# Nanobody edits against a Terrabacteria peptidase A2 domain protein

This site offers mostly small, nonpolar side chains and backbone, spread over a helix, a strand and nearby loops, with scattered charges. The chemical problem is to fit such modest features closely while giving polar groups suitable partners. The target is a peptidase A2 domain-containing protein from the Terrabacteria group, possibly a single domain of it. Every structure and binding outcome here was computed, and nothing was measured.

Target sequence: MGTFRQHIEVGSSEAGPFAPVEALVDTGATYTLLPRAVVAPLGVRPREREEFILAGGRMVEREIAIVVVRLDGRTRPTVCVIDDVAPNALLGTVTLEGFGLAVDPVNRRLIPAPKYLA

Starting nanobody: QVQLQESGGGLVQPGGSLRLSCAASGDTSNINSVGWYRQAPGHQRELVAVKWSNGLELYTESVKGRFTISRDNARKMVYLQMNSLKPEDTAVYYCNALKITRRGGTTRYYDYWGQGTQVTVSS

This is the structural model for those sequences.
């Protein structure tokens, strides 16, 4: 399972300002995870709490927010999980698909992907 | 507990300068970030500047190059130097600090705000 680091920028709105974030690209993660230490000072507010299933089946509850991401020359909103435990951000598949991106596991980079309507 | 108190606001002409101060008291350990926000009448509070403990600084676009945030940990002070002030900078300015602690597997965050100081820029 190849993971790699990707530079992104994160803000609370499309007007910014945007903070630089180095995120681990992880196609095993559905949602992007962002550390509270990074996003709370930008004014990102939790929208709700949801239950998630960890590896091994254990249930946990985490806060969900909407953030704006700059990536691949585009600026788009995405759902994220606010993470209090790990210091590193994760870039998940919901965000990647929203940017029309896929992972090239051989060259460990993001590449364009076809977008299917339906 | 952390208490924040702003000072240094006032009336200034366009093009002028002000330095806002924020005195922190109480247990100031484990401060993750300090920041300044502002709110004009009829508007939502907006981020002006933030400084993380790792030294990263970020400014809203309208103040970039004119405002500078700084922190003096020994004196428990946060500053906002505001240069080249414009009428659109008129607002109440609030100091903010975010404290994050971890104890066992539990993480807690504390978001502290001052009471605000008025800045008015008019001819």
């Amino acid at each position: 399972m190849g993971t790699f680091r990707q530079h992104i920028e994160v803000g609370s709105s499309e007007a910014g300002p945007f903070a630089p974030v180095e995120a681990l690209v992880d196609t095993g993660a559905t949602y992007t995870l962002l550390p509270r230490a990074v996003v709370a000072p930008l004014g990102v507010r939790p929208r709700e709490r949801e239950e998630f299933i960890l590896a091994g089946g254990r249930m946990v509850e985490r806060e969900i927010a909407i953030v704006v991401v700059r990536l691949d020359g585009r600026t788009r909103p995405t759902v994220c999980v606010i993470d209090d435990v790990a210091p590193n951000a994760l870039l998940g598949t919901v965000t990647l698909e929203g940017f029309g991106l896929a992972v090239d596991p051989v060259n460990r980079r993001l590449i364009p992907a076809p977008k299917y309507l339906a | 507990q952390v208490q924040l108190q702003e000072s240094g606001g006032g009336l200034v002409q366009p093009g002028g300068s002000l330095r806002l101060s924020c005195a922190a008291s109480g247990d100031t350990s484990n401060i993750n970030s300090v920041g300044w926000y502002r709110q004009a009448p009829g508007h939502q509070r907006e981020l002006v500047a933030v400084k993380w403990s790792n030294g990263l600084e970020l400014y809203t676009e309208s103040v970039k190059g004119r405002f500078t945030i700084s922190r003096d940990n020994a004196r428990k002070m946060v500053y906002l130097q505001m240069n080249s002030l414009k009428p659109e900078d008129t607002a109440v300015y609030y100091c903010n600090a975010l404290k994050i602690t971890r104890r066992g597997g539990t993480t807690r965050y504390y978001d502290y705000w001052g009471q605000g100081t008025q800045v008015t820029v008019s001819s």

Numbering is sequential along each chain, without an antibody scheme. Each mutant was compared with the parent, the best design up to then.

## Glutamine in place of Thr107, asparagine in place of Tyr109

With these CDR3 edits, predicted binding was far weaker. Thr107 had touched target Asp84 and hydrogen-bonded to its backbone, while Tyr109 lay against target Arg36. The mutant had no reliable pose. Losing the ring's broad surface may have mattered, but neither edit was isolated.

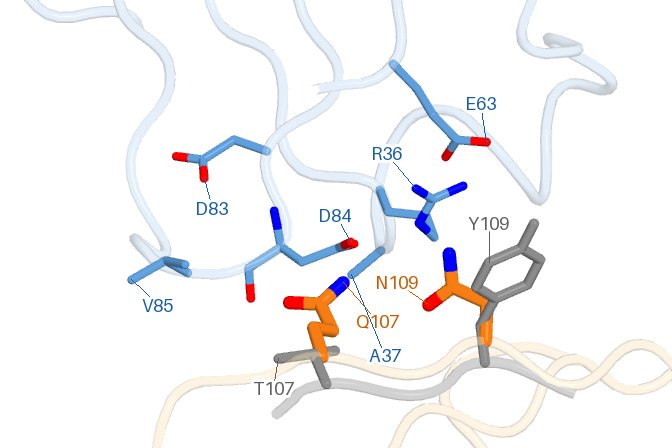
Gln107 and Asn109 overlaid on the parent's pose near target Arg36 and Asp84, with old side chains gray, new ones orange and target residues blue. Only one of the repeated predictions is pictured each time, with dashes for its possible hydrogen bonds; the discussion ignores those that don't recur across predictions.

## Arginine in place of Thr107

This mutant underperformed in silico. Arg107 hydrogen-bonded to the backbone of target Asp84 and Val85, but lost threonine's packing on Asp84 and formed no salt bridge. A compact side chain may suit this loop better than a long, flexible one.

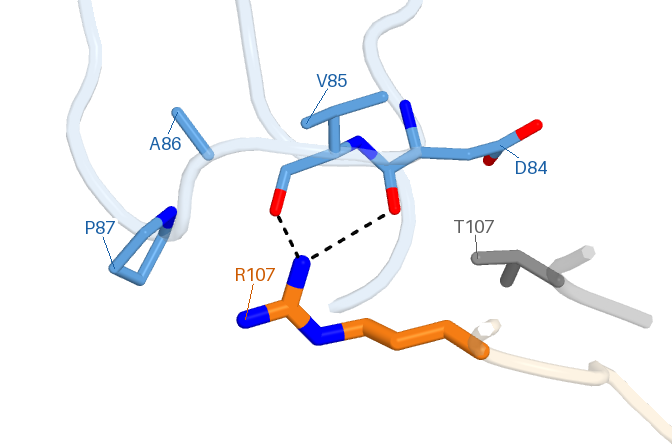
Arginine at position 107 beside target Asp84 and Val85.

## Isoleucine in place of both Leu56 and Leu98

The pair scored level with the parent. In CDR2, position 56 lost its contact with target Pro20. In CDR3, Ile98 kept target Pro41 and added Ala40, while binder Leu47 reached target Leu42 and binder Tyr109 reached Ala40. Gains and losses may have cancelled, and the parent stayed.

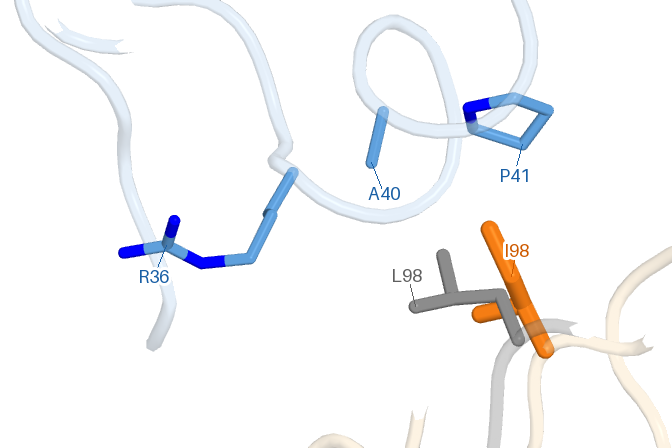
Isoleucine at position 98 with target Arg36, Ala40 and Pro41.

## Aspartate in place of Asn32

Predicted binding was essentially unchanged, and the edit was not kept. Asn32, in CDR1, had rested on target Ala37 and hydrogen-bonded to its backbone; aspartate, lacking the amide donor, only grazed it. Binder Ser33 and Trp52 also lost some packing, perhaps offset by Val50 meeting target Pro41 and Arg102 bonding to the backbone of target Val85.

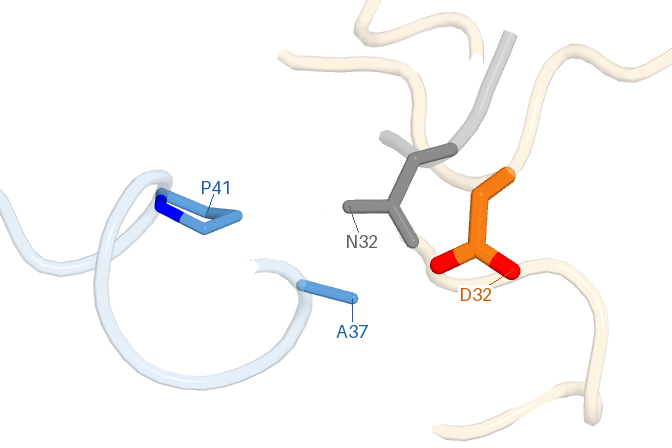
Aspartate at position 32 near target Ala37 and Pro41.

## Threonine in place of Ser33, histidine in place of Arg102

The mutant was predicted to bind much worse. Ser33 had sat against target Pro41, and CDR3's Arg102 had bonded to the backbone of target Asp84. No dependable pose remained, leaving threonine's extra bulk and histidine's shorter reach both plausible causes.

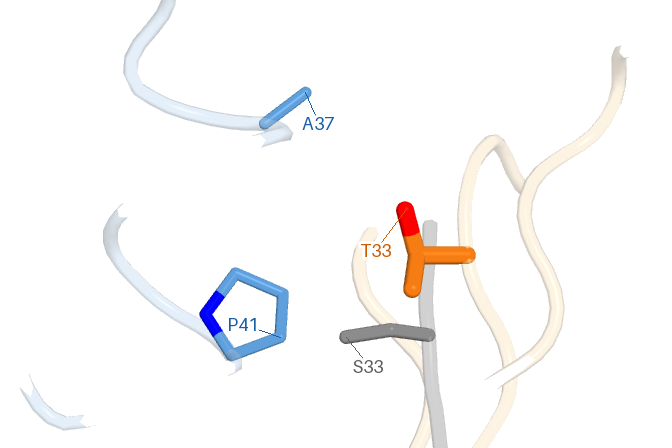
Threonine at position 33 near target Ala37 and Pro41.

## Leucine in place of Ser33, threonine in place of Tyr109

These edits scored far below the parent. They enlarged the side chain facing target Pro41 and removed the ring covering target Arg36. The complex could not be modelled with confidence, so crowding and lost coverage could not be told apart.

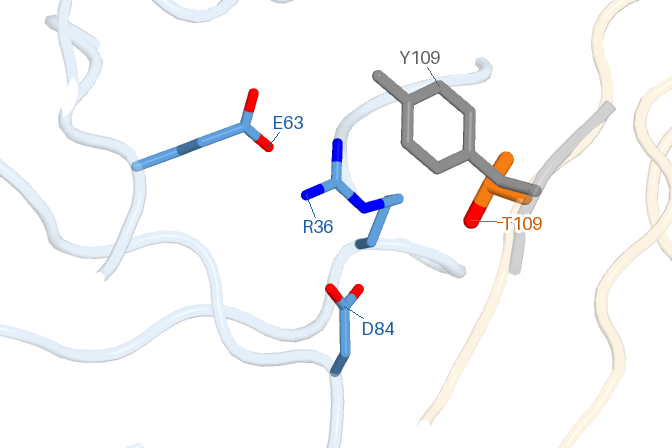
Threonine at position 109, overlaid on the parent's pose near target Arg36.

## Alanine in place of Ser33, isoleucine in place of Thr107

Predicted binding was much weaker. Both edits removed a hydroxyl, one beside target Pro41 and one at target Asp84, and the pose became uncertain. Isoleucine's side chain cannot reproduce threonine's hydrogen bonding, a possible but unisolated cause.

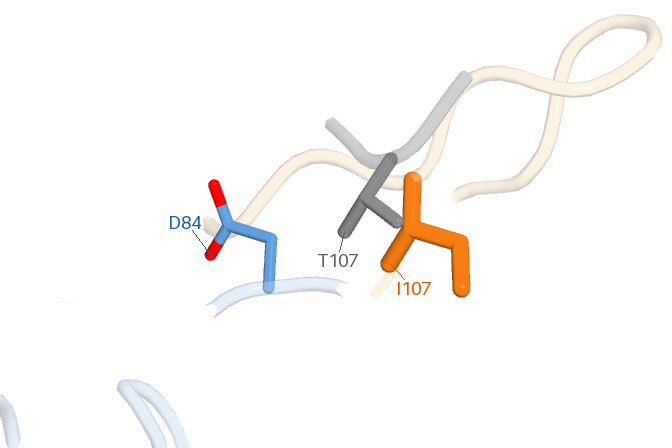
Isoleucine at position 107, overlaid on the parent's pose beside target Asp84.

## Tyrosine in place of both Asn32 and Trp52

The double mutant badly underperformed in silico. Both original residues had bonded to the backbone of target Ala37, and CDR2's Trp52 had also covered target Val38, Pro41 and Leu42. With no trustworthy pose, the loss could not be assigned to either edit.

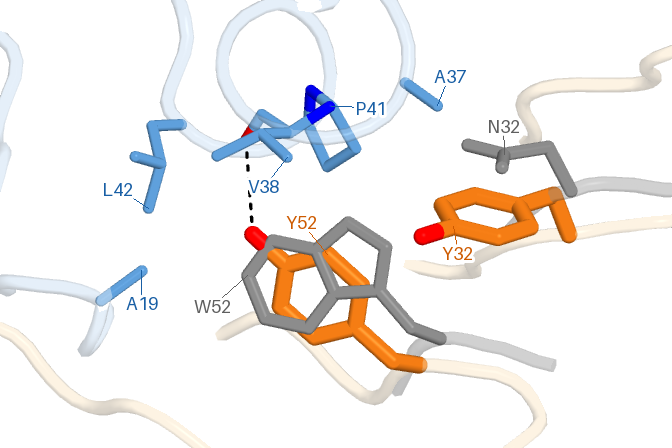
Tyrosines at positions 32 and 52 near target Ala37, Val38, Pro41 and Leu42.

## Aspartate in place of Ser53, glutamate in place of Asp111

This mutant scored above the parent and replaced it. Neither CDR2 position 53 nor CDR3 position 111 touched the target consistently, before or after, so the contacts did not explain the gain. Both edits were carried forward.

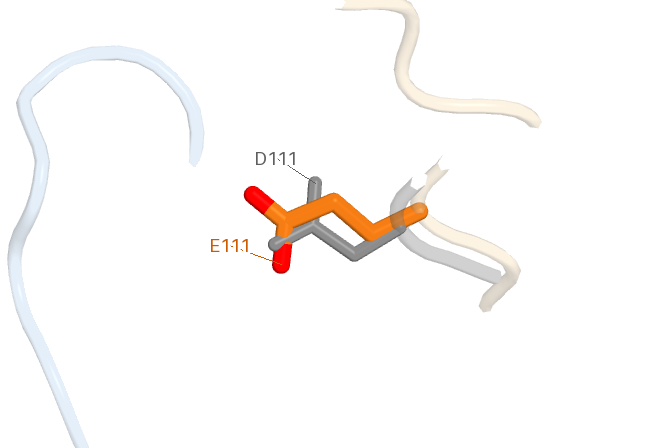
Glutamate at position 111, with no target residue close enough to draw.

## Phenylalanine in place of Leu58

Predicted binding became far weaker. Leu58, in CDR2, had nestled against target Pro17, Phe18 and Ala19, whereas the mutant found no convincing pose. Both side chains are hydrophobic, which suggests that the larger, rigid ring was a poor fit.

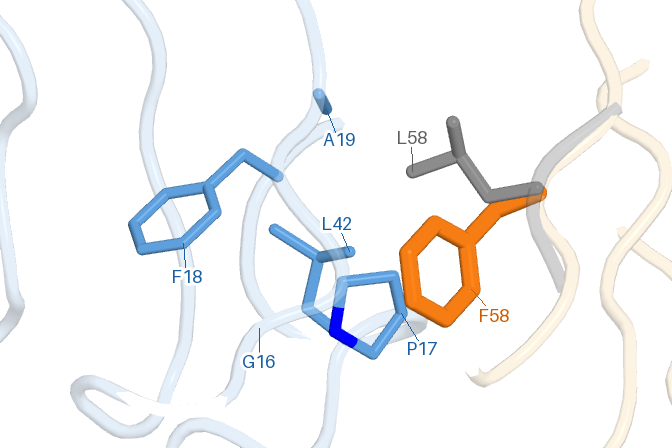
Phenylalanine at position 58, overlaid on the parent's pose near target Pro17, Phe18 and Ala19.

## Phenylalanine in place of Tyr59

The mutant performed like the parent in silico and was not kept. Either ring at this CDR2 position merely brushed target Pro17, so the hydroxyl probably contributed little.

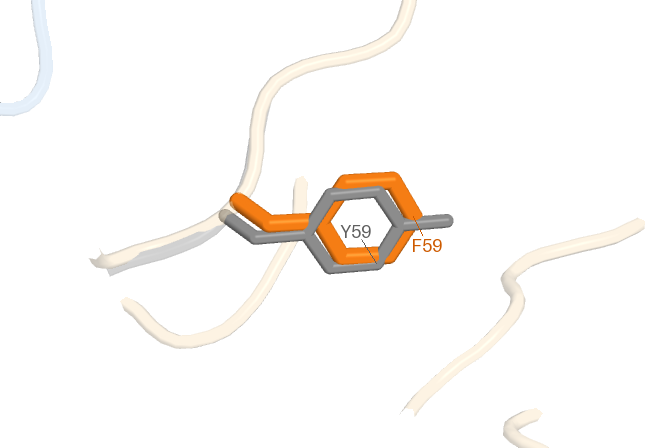
Phenylalanine at position 59, with no target residue near enough to show.

## Tyrosine in place of Asn32

Alone, this edit was predicted to bind far worse. The amide that had bonded to the backbone of target Ala37 was gone, and no reliable pose emerged. Since aspartate had been tolerated, bulk in these surroundings seemed a likelier cause than the lost bond.

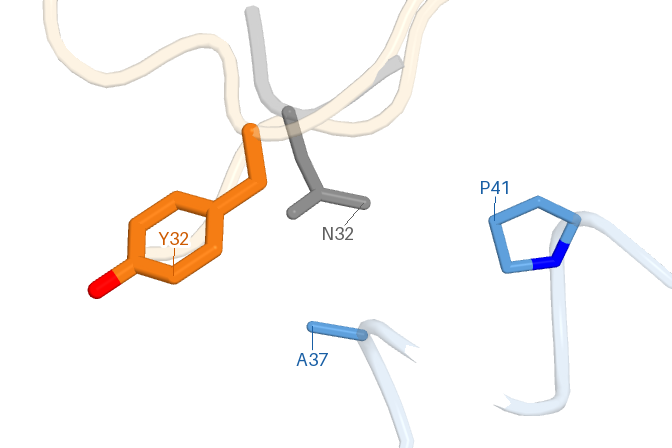
Tyrosine at position 32 beside target Ala37 and Pro41.

## Tyrosine in place of Trp52

The mutant outperformed the parent in silico and was carried forward. Tryptophan had bonded to the backbone of target Ala37 and packed against Pro41 and Leu42. Tyrosine bonded to the Val38 backbone instead and packed against Val38 and Pro41.

Binder Leu47, Val50 and Leu98 gained contact with target Leu42, Pro41 and Ala40, respectively. Binder Asn32 lost its packing on Ala37, and framework Tyr37 its bond to the Pro41 backbone. The smaller ring may have let its neighbours settle closer to the helix. The earlier loss with paired tyrosines thus more likely came from Tyr32.

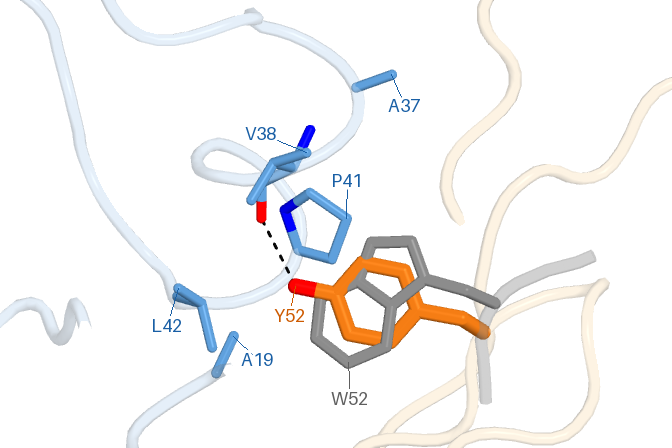
Tyrosine at position 52 among target Ala37, Val38, Pro41 and Leu42.

## Glycine in place of Tyr52

Glycine scored far below the parent. It removed the ring lying on target Val38 and Pro41 along with the hydroxyl available to the Val38 backbone, and the pose was no longer credible. This position apparently needed a substantial side chain.

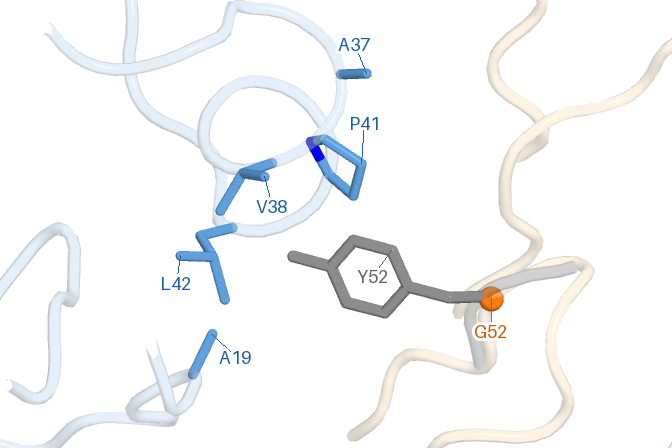
Glycine at position 52, overlaid on the parent's pose near target Val38 and Pro41.

## Tyrosine in place of Asn32, alanine in place of Ser33

Predicted binding stayed about the same, and the parent was retained. Tyr32 traded the backbone bond at target Ala37 for packing on Ala37 and Pro41, and Ala33 kept serine's contact with Pro41. Binder Ile100 lost target Ala37, and Thr107 its packing on target Asp84. Ala33 and Tyr52 together may have made room for Tyr32, though that was not established.

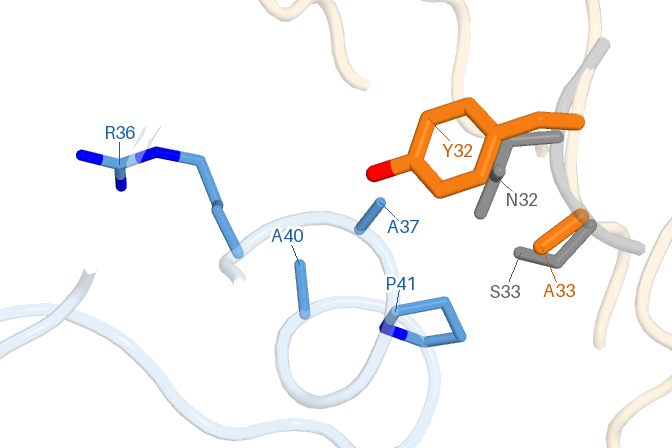
Tyr32 and Ala33 near target Ala37, Ala40 and Pro41.

## The resulting design

The best design carried tyrosine in place of Trp52, aspartate in place of Ser53 and glutamate in place of Asp111. It was predicted to bind far better than the start, with moderate confidence in the interface.

Final sequence: QVQLQESGGGLVQPGGSLRLSCAASGDTSNINSVGWYRQAPGHQRELVAVKYDNGLELYTESVKGRFTISRDNARKMVYLQMNSLKPEDTAVYYCNALKITRRGGTTRYYEYWGQGTQVTVSS

In this model, binder Glu111 formed a salt bridge with target Arg45. That contact was not evident when the edit was introduced, so it cannot be credited with the gain. Framework Thr60 bonded to the backbone of target Ala15, while Arg102 and Thr107 no longer showed their backbone bonds.

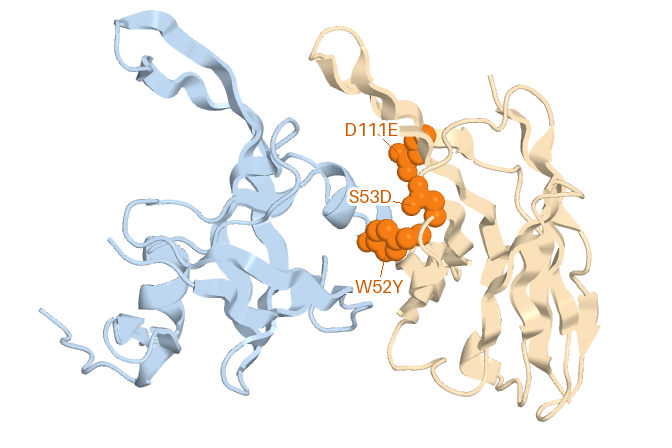
The final complex, with the target pale blue, the binder pale orange and side chains that differ from the start as orange spheres.

## What this target wants

The predictions favor close coverage of the target helix from Arg36 to Leu42. Binder position 52 did best with tyrosine, which combined packing with a backbone hydrogen bond, supported by aliphatic residues at 47, 50, 98 and 100. Leucine suited position 58, against target Pro17 to Ala19. The models also favor a small residue at 33, threonine at 107 and tyrosine at 109, though 33 and 109 were only edited in pairs. Asp53 and Glu111 are best kept together.

The predictions argue against glycine at 52, phenylalanine at 58, arginine at 107, and tyrosine at 32 without accompanying changes nearby.